Editing a nanobody against a Nocardia DUF4258 domain-containing protein

The starting design is a nanobody (VHH) that sets its three binding loops, CDR1 to CDR3, against a loop-rich face of its target, a DUF4258 domain-containing protein from Nocardia.

Starting design: QVKLQQSGGGLVQPGGSLRLSCAASESIFSLAILGWYRQAPGNQRELVATIGSRGHAFYADSVKGRFTISRDNAKNTVYLQMNNLEPGDTAVYYCNLALRGEDYGTVDYWGQGTQVTVSS

Target: MGRGGDGPPGTKVGPAATDADREALIHELQQAGVKFDPDKLVRIGRNADGKIIFLEQGNPRAGLQHVLSHANDFANKGIPENEIADVVMKAVTQGERVGVSGRDRPIYQIMHNGTLIRVAVTVGSNGFIVGANPVS

In silico complex, binder last:
Amino acid sequence: MGRGGDGPPGTKVGPAATDADREALIHELQQAGVKFDPDKLVRIGRNADGKIIFLEQGNPRAGLQHVLSHANDFANKGIPENEIADVVMKAVTQGERVGVSGRDRPIYQIMHNGTLIRVAVTVGSNGFIVGANPVS
Amino acid sequence: QVKLQQSGGGLVQPGGSLRLSCAASESIFSLAILGWYRQAPGNQRELVATIGSRGHAFYADSVKGRFTISRDNAKNTVYLQMNNLEPGDTAVYYCNLALRGEDYGTVDYWGQGTQVTVSS
């Protein structure tokens, strides 16, 4: 009976909602020995399996910079550039797995602004978001 | 290729202090995640401290409050200030420089190691 909707920091499924949740996930990720730069962290969250998933600013081949190479594709699905990071995090932490794109990029389905959208997201074994693109 | 040159270390009595330094040969230092690891004989290398590109530091529980990691990007150097040393801190200490690789992992470069011995 004593379990409410705001469990301890760092245990909630989905993108971190508060600074306390973010800091708890950062601490847990560092204790696990995962190498990441907290100063370049764009988003962090926990998926349904309890795994920490994170998005760094990245470079042209991985992370947010790489995801933004698909910005026109996201815009064609009604997702402006400033919402892409949140959409990707919501998809990989709270989305329904509905398929696989290419060799092994999972496809997630979410509701965004009243529309069902599908996003393929590659997550590395350490929780790093490598890339993402919308799919039909 | 990134080369890391460590300095510092040595023999110290319990309660003493040492400062370790690790200088990088490359200007990409400011982009790197930096850390200190240690390895005692017969043990796996373990994390001591890490520091992000803008100074966010993390410490292993065993050293929190006694050790301080810092970076000087102008000198391409990472430091470990070790205070109130204990015999359990005896180990070879390694600096690490990590860069995000093309495949979402890291490319890691390691210093040569320096011995820290805390004699009782």

All structures and changes in binding here come from computation, not measurement. Residues are numbered sequentially along each chain, not by an antibody scheme.

Much of the interface gathers around the target loop from K35 to D39. In the binder's CDR1, I33 rests against target F36 and D37. In CDR2, residues S53 to H56 hydrogen-bond to target D39, while F58 lies against a nearby target helix. CDR3 supplies salt bridges, pairing binder R100, E102 and D108 with target E56, R61 and K35, respectively. Each mutant is made from and compared with the current lead, the best design so far, which at first is the starting design.

1. Can the S53K mutant out-bind the current lead? No, it is predicted to fall far short. Binder S53, in CDR2, hydrogen-bonds to target D37 through its side chain and to D37 and D39 through its backbone. Lysine might seem a natural partner for these acids, yet the mutant has no reliable modelled position on the target. A long side chain may not fit where the small hydroxyl does.

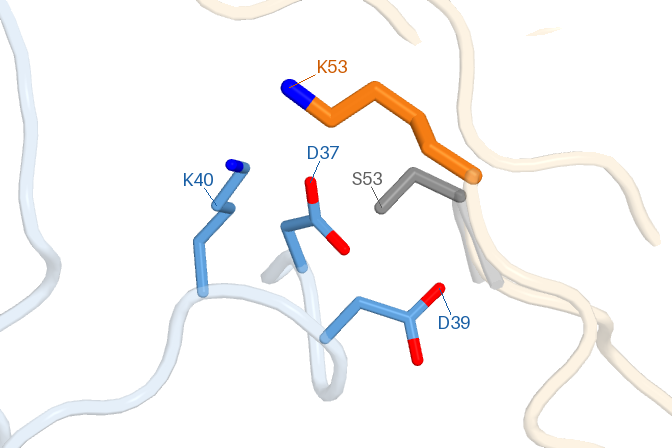
Binder edit S53K is shown with the old side chain in gray, the new one in orange, and target D37, D39 and K40 in blue. Each close-up shows one of several predicted models, with close polar atoms joined by dashes; only those that persist from model to model count as bonds in the text.

2. Could F58N boost binding to the target? No, it is expected to reduce it. The ring of binder F58, in CDR2, lies across H27, Q30 and Q31 of the target helix. Asparagine hydrogen-bonds to Q30 but lets go of H27 and Q31, which suggests that the new bond cannot replace the ring's broad coverage.

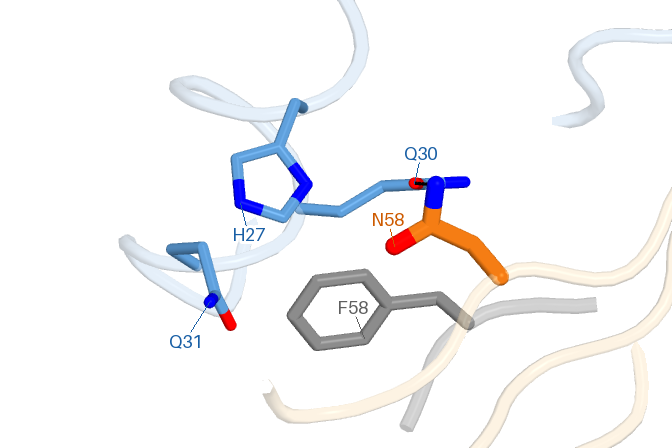
Binder edit F58N is shown with target H27, Q30 and Q31.

3. Does the G55Y mutant hold on to the target more tightly? Seemingly not; its predicted grip loosens. This CDR2 position keeps its backbone hydrogen bond to target D39, but the tyrosine ring finds no partner, and binder Y104 loses touch with target G124. Glycine can adopt backbone angles that strain other residues, and the loop may depend on that freedom.

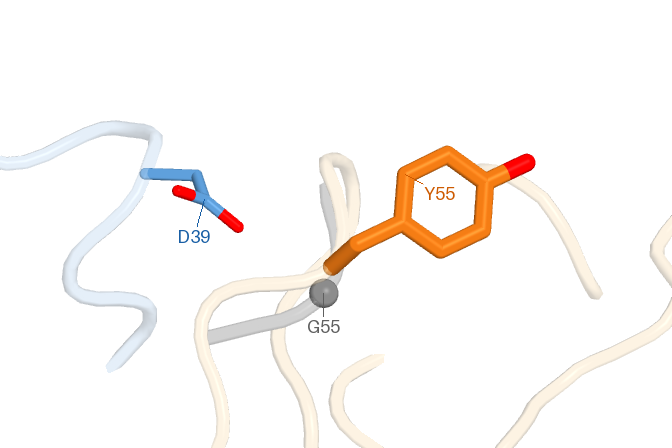
Binder edit G55Y appears with target D39.

4. Can the G52S mutant bind better than the current lead? No, its computed binding is far weaker. Binder G52, in CDR2, only grazes target D37, P38 and D39, and with serine there the nanobody cannot be placed with confidence. Such faint contacts do not explain so large a loss.

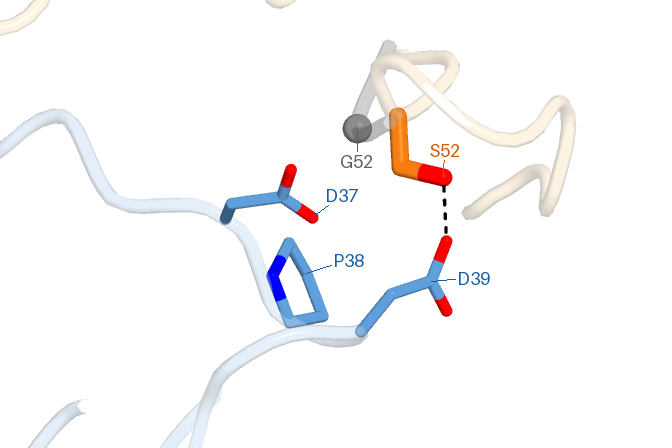
Binder edit G52S is shown with target D37, P38 and D39.

5. Could T106R strengthen binding? No, it is predicted to weaken it sharply. Binder T106, in CDR3, just brushes target K35, and the arginine mutant yields no convincing bound arrangement. A bulky positive side chain could repel that lysine or disturb its salt bridge with binder D108.

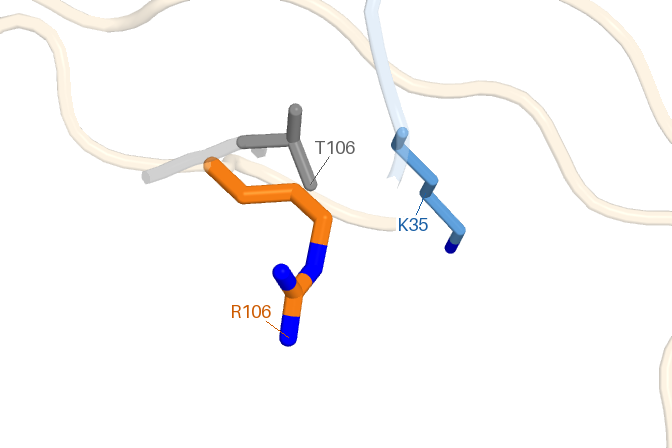
Binder edit T106R appears with target K35.

6. Does the G55A mutant grip the target more firmly? Seemingly not; its modelled hold weakens. The binder's backbone hydrogen bond to target D39 survives, so the contacts show no cause. Since both a methyl group and a tyrosine ring cost something here, the likelier explanation is a backbone shape that favors glycine.

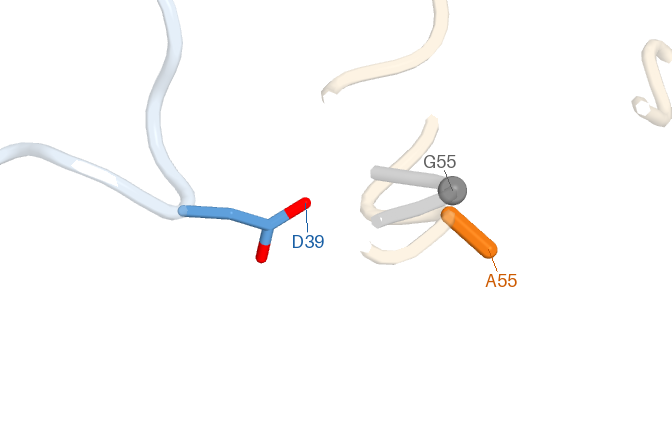
Binder edit G55A is shown with target D39.

7. Can the R100V mutant out-bind the current lead? No, the prediction puts it far behind. Binder R100, in CDR3, forms a salt bridge with target E56, hydrogen-bonds to the backbone of K35 and leans on F128. Valine is short and uncharged, and its side chain cannot hydrogen-bond, which probably explains why no dependable complex emerges.

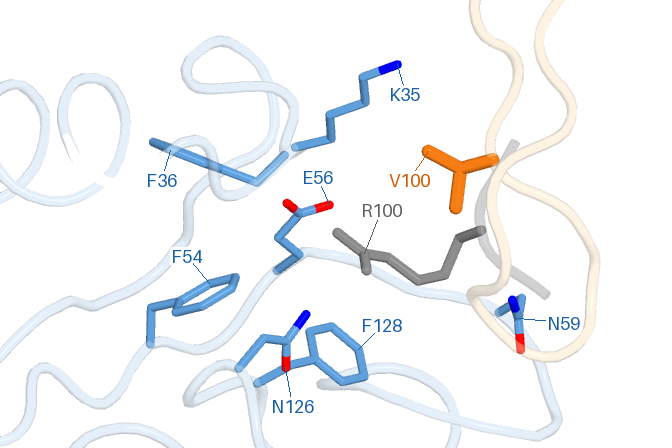
Binder edit R100V is shown among target residues including K35, E56 and F128.

8. Could S53N boost the binder's affinity? No, a steep drop is predicted. Asparagine is polar like the serine that bonds to target D37, but this mutant also lacks a trustworthy placement. Taken with the lysine result, this suggests that size and hydrogen-bond geometry matter more here than polarity alone.

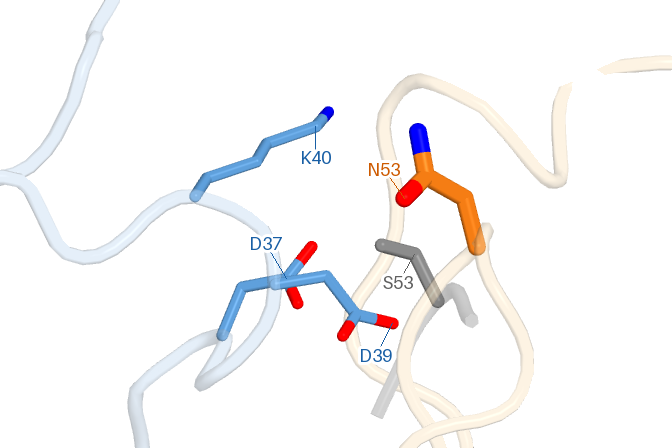
Binder edit S53N appears with target D37, D39 and K40.

9. Does the I33V+S53T+F58Y+E102D mutant hold on more tightly? Seemingly not; its computed grip loosens. Binder V33 still touches target D37 but loses F36. Binder T53 keeps the bonds to D37 and presses against D37 and K40, but gives up the backbone bond to D39. Binder Y58 stays on target Q30, trading H27 and Q31 for I26, P38 and a hydrogen bond to E23, while D102 preserves the salt bridge with target R61. Elsewhere, binder L47 and T50 reach target Q30, and binder T106 settles against K35. These conservative edits seem to lose more than they gain, though none can be blamed individually.

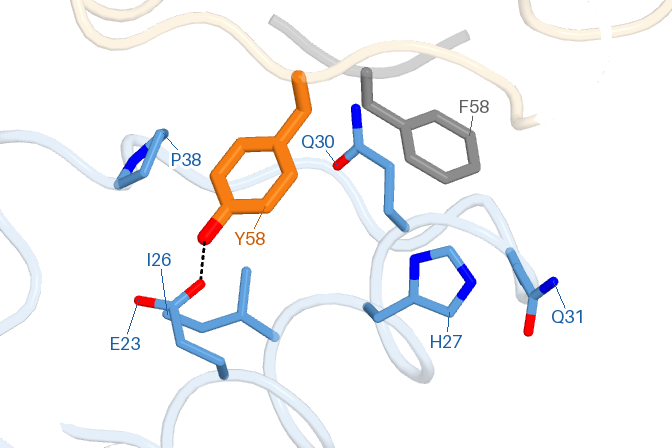
Binder edit F58Y is shown with target E23, I26, H27, Q30, Q31 and P38.

10. Can the S53T+L99R+E102D+D108E mutant beat the current lead? No, it falls short in predicted binding. Binder T53 again drops the backbone bond to target D39 while packing against D37 and K40. In CDR3, position 99 has no lasting target contact before or after, D102 loses the salt bridge to target R61, and E108 keeps the bridge to K35 without the packing. Binder Y37 and T106 gain contacts with K35, and Y104 exchanges target G124 for A62. This mutant shares S53T and E102D with the previous one, but neither edit is isolated.

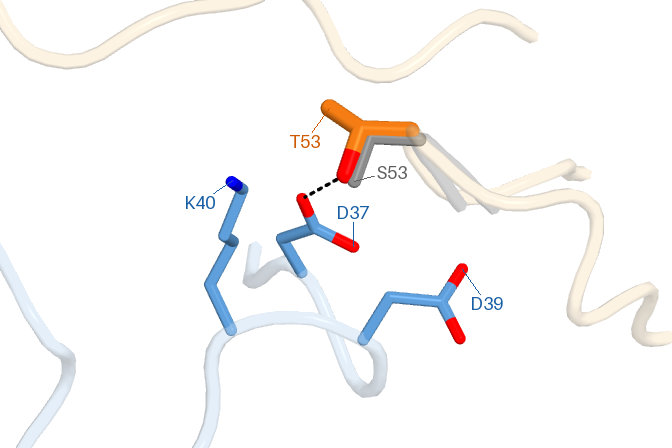
Binder edit S53T is shown with target D37, D39 and K40.

11. Could I33K improve binding? No, it is expected to reduce it greatly. Binder I33, in CDR1, rests on target F36 and D37, and lysine leaves the nanobody without a credible docking position. The new positive charge may sit too close to target K35.

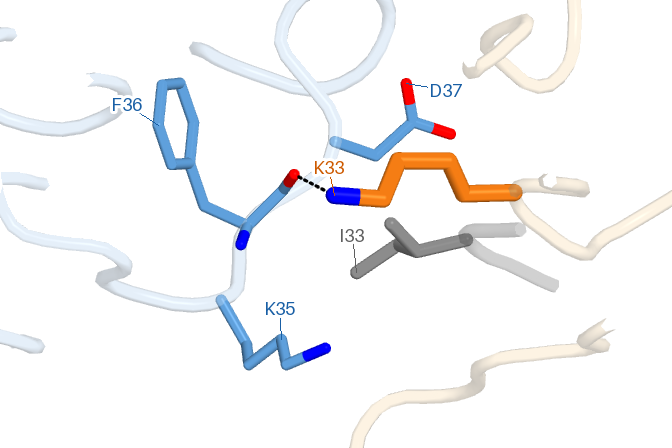
Binder edit I33K appears with target K35, F36 and D37.

12. Does the D108L mutant cling more tightly to the target? Seemingly not; its predicted grip is far looser. Binder D108 lies against target K35 and forms a salt bridge with it, whereas the leucine mutant has no well-defined binding mode. A nonpolar side chain presumably leaves that lysine's charge uncompensated within the interface.

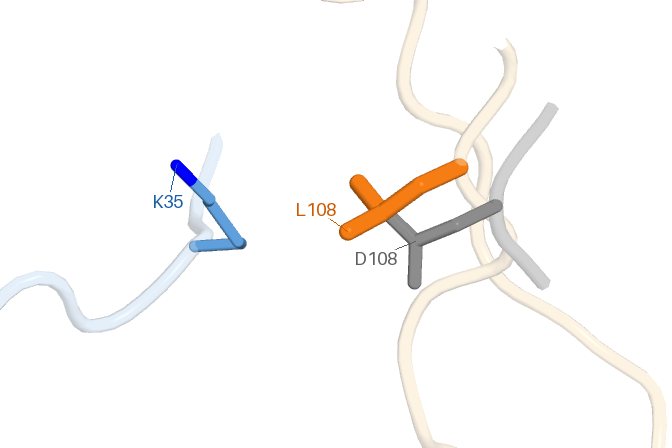
Binder edit D108L is shown with target K35.

13. Can the I33Q mutant out-bind the current lead? Yes, it is predicted to, and it becomes the current lead. Binder Q33 lies against target K35, where isoleucine touches F36 and D37. Its neighbor A32 gains backbone-to-backbone hydrogen bonds with F36 and D37, and binder H56 bonds to target E23, although Y104 loses target G124. Glutamine is polar without lysine's charge, which may let CDR1 settle close enough to pair with the target's backbone.

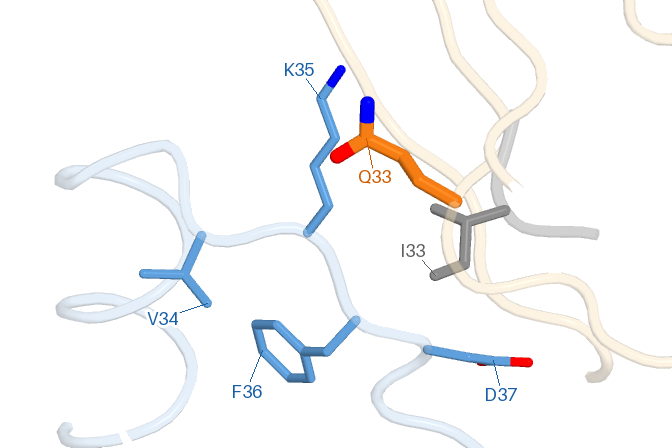
Binder edit I33Q is shown with target V34, K35, F36 and D37.

14. Could A32L+G52Y+H56S+E102Q boost binding? Yes, modelled binding improves, and all four edits join I33Q in the current lead. Binder Y52 spreads over target D37, P38 and D39 and hydrogen-bonds to Q30. Binder S56 gives up histidine's contacts with target E23 and P38 but adds a side-chain bond to D39. Meanwhile, binder positions 32 and 53 lose their backbone bonds to the target, and Q102 loses what is by now only a faint contact with target R61. Binder Q33 gains a bond to the backbone of target F36, A98 meets target K35, and Y104 bonds to R61. Fuller coverage of the target loop may drive the gain, but no edit can take the credit alone. Given the G52S result, tyrosine may offer packing that serine cannot, or it may rely on the accompanying edits.

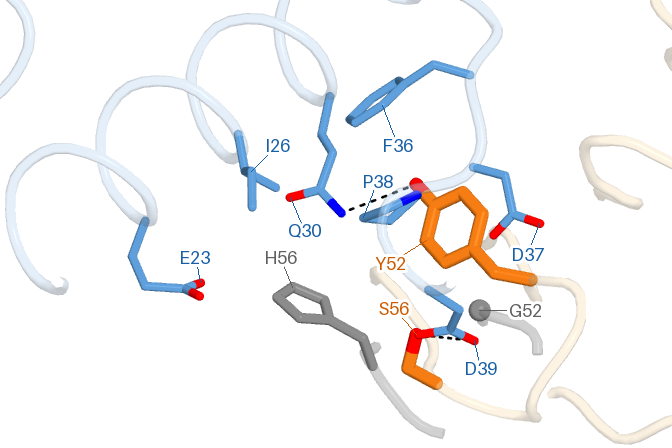
Binder edits G52Y+H56S are shown among target residues including Q30, D37, P38 and D39.

15. Does the R100H mutant hold the target more tightly? Seemingly not; its computed hold slackens. Histidine still rests on target F128, but the salt bridge to E56 is gone. Shorter than arginine and mostly neutral, it appears to do only the packing part of the job.

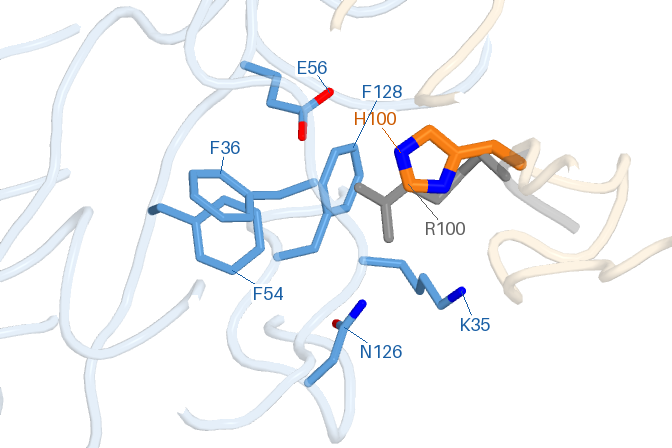
Binder edit R100H appears among target residues including K35, E56 and F128.

16. Can the Y104G mutant outdo the current lead? Yes, its predicted binding is stronger, and the edit is carried forward. Binder Y104, in CDR3, hydrogen-bonds to target R61 and touches R61, A62 and V130. Glycine exchanges all of this for a backbone hydrogen bond to target N126. Removing the ring may let the loop take a more comfortable shape, though the contacts alone do not show why the trade pays.

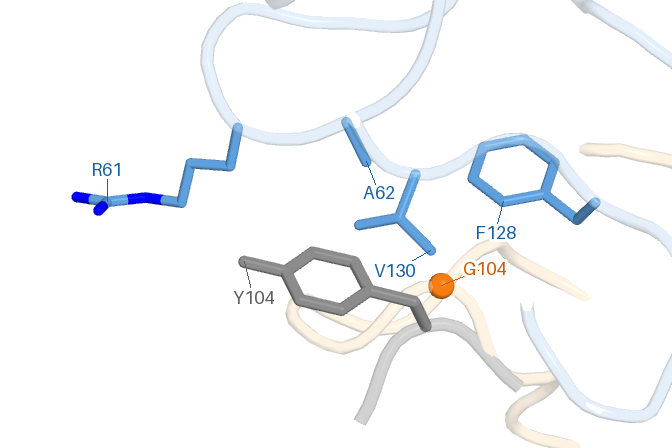
Binder edit Y104G is shown with target R61, A62, F128 and V130.

17. Could S30D raise the binder's affinity? No, binding is expected to stay about level, and the edit is not kept. Neither serine nor aspartate at this CDR1 position makes a persistent contact with the target, so the added charge probably has little to act on.

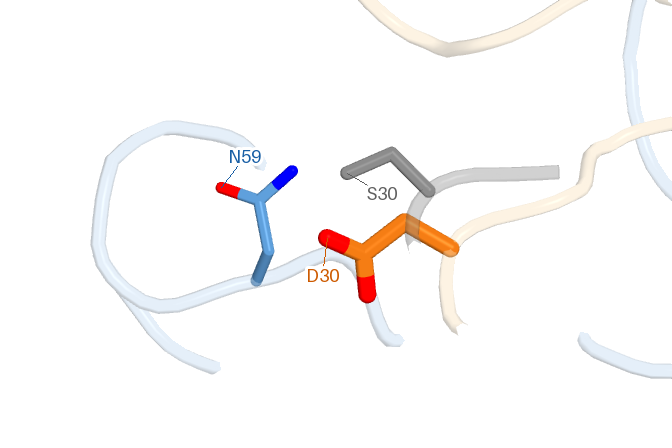
Binder edit S30D appears with target N59.

18. Does the L32V+Q33R+S53R+R100Y mutant hold on more firmly? Seemingly not; its predicted grip is far weaker. In the current lead, binder L32 touches target F36, Q33 engages K35 and the F36 backbone, S53 bonds to D37, and R100 links K35, E56 and F128. With all four replaced, no reliable complex is found. The blame cannot be divided, but the result echoes the earlier losses from lysine at binder positions 33 and 53 and from replacing R100.

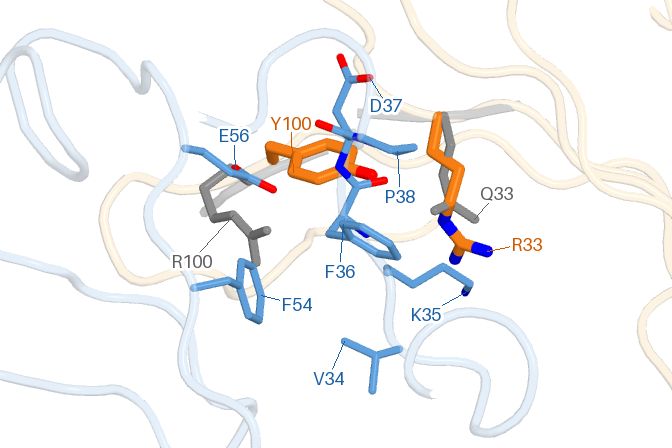
Binder edits R100Y+Q33R are laid onto the earlier design's pose, with target residues including K35, F36, D37 and E56.

The best design overall is mutant 16, which carries A32L+I33Q+G52Y+H56S+E102Q+Y104G. It is predicted to bind far better than the starting design, and its interface is modelled with confidence.

Final design: QVKLQQSGGGLVQPGGSLRLSCAASESIFSLLQLGWYRQAPGNQRELVATIYSRGSAFYADSVKGRFTISRDNAKNTVYLQMNNLEPGDTAVYYCNLALRGQDGGTVDYWGQGTQVTVSS

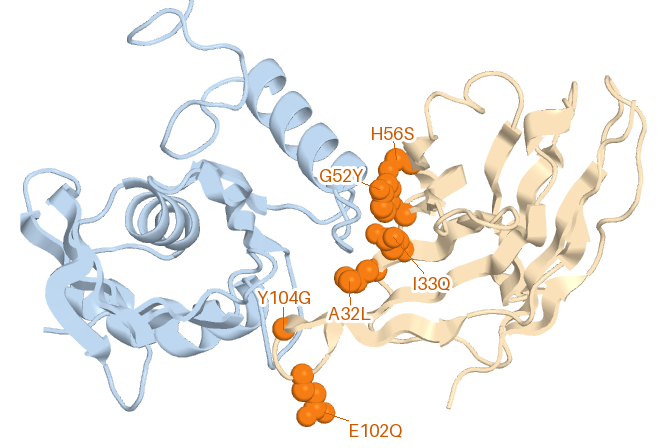
The whole final complex is shown with the target in pale blue, the binder in pale orange and the side chains that differ from the start as orange spheres.

The predictions favor a binder that surrounds the target's K35 to D39 loop with well-fitted polar partners. In CDR3, they favor an acid at 108 to pair with target K35 and arginine at 100 to reach target E56 and F128, while glycine does better than tyrosine at 104. In CDR1, neutral glutamine at 33 suits target K35 and the F36 backbone. In CDR2, they favor a small serine at 53 for target D37, glycine at 55 in the stretch that cradles D39, and phenylalanine at 58 against the helix. Binder L32, Y52, S56 and Q102 are supported only as a group.

The same predictions argue against positive side chains at binder positions 33, 53 and 106, asparagine at 53 or 58, a lone change to serine at 52, a side chain at 55, and removing the charge at 100 or 108. Extra contacts do not reliably improve predicted binding to this target, so each is best weighed against what it displaces.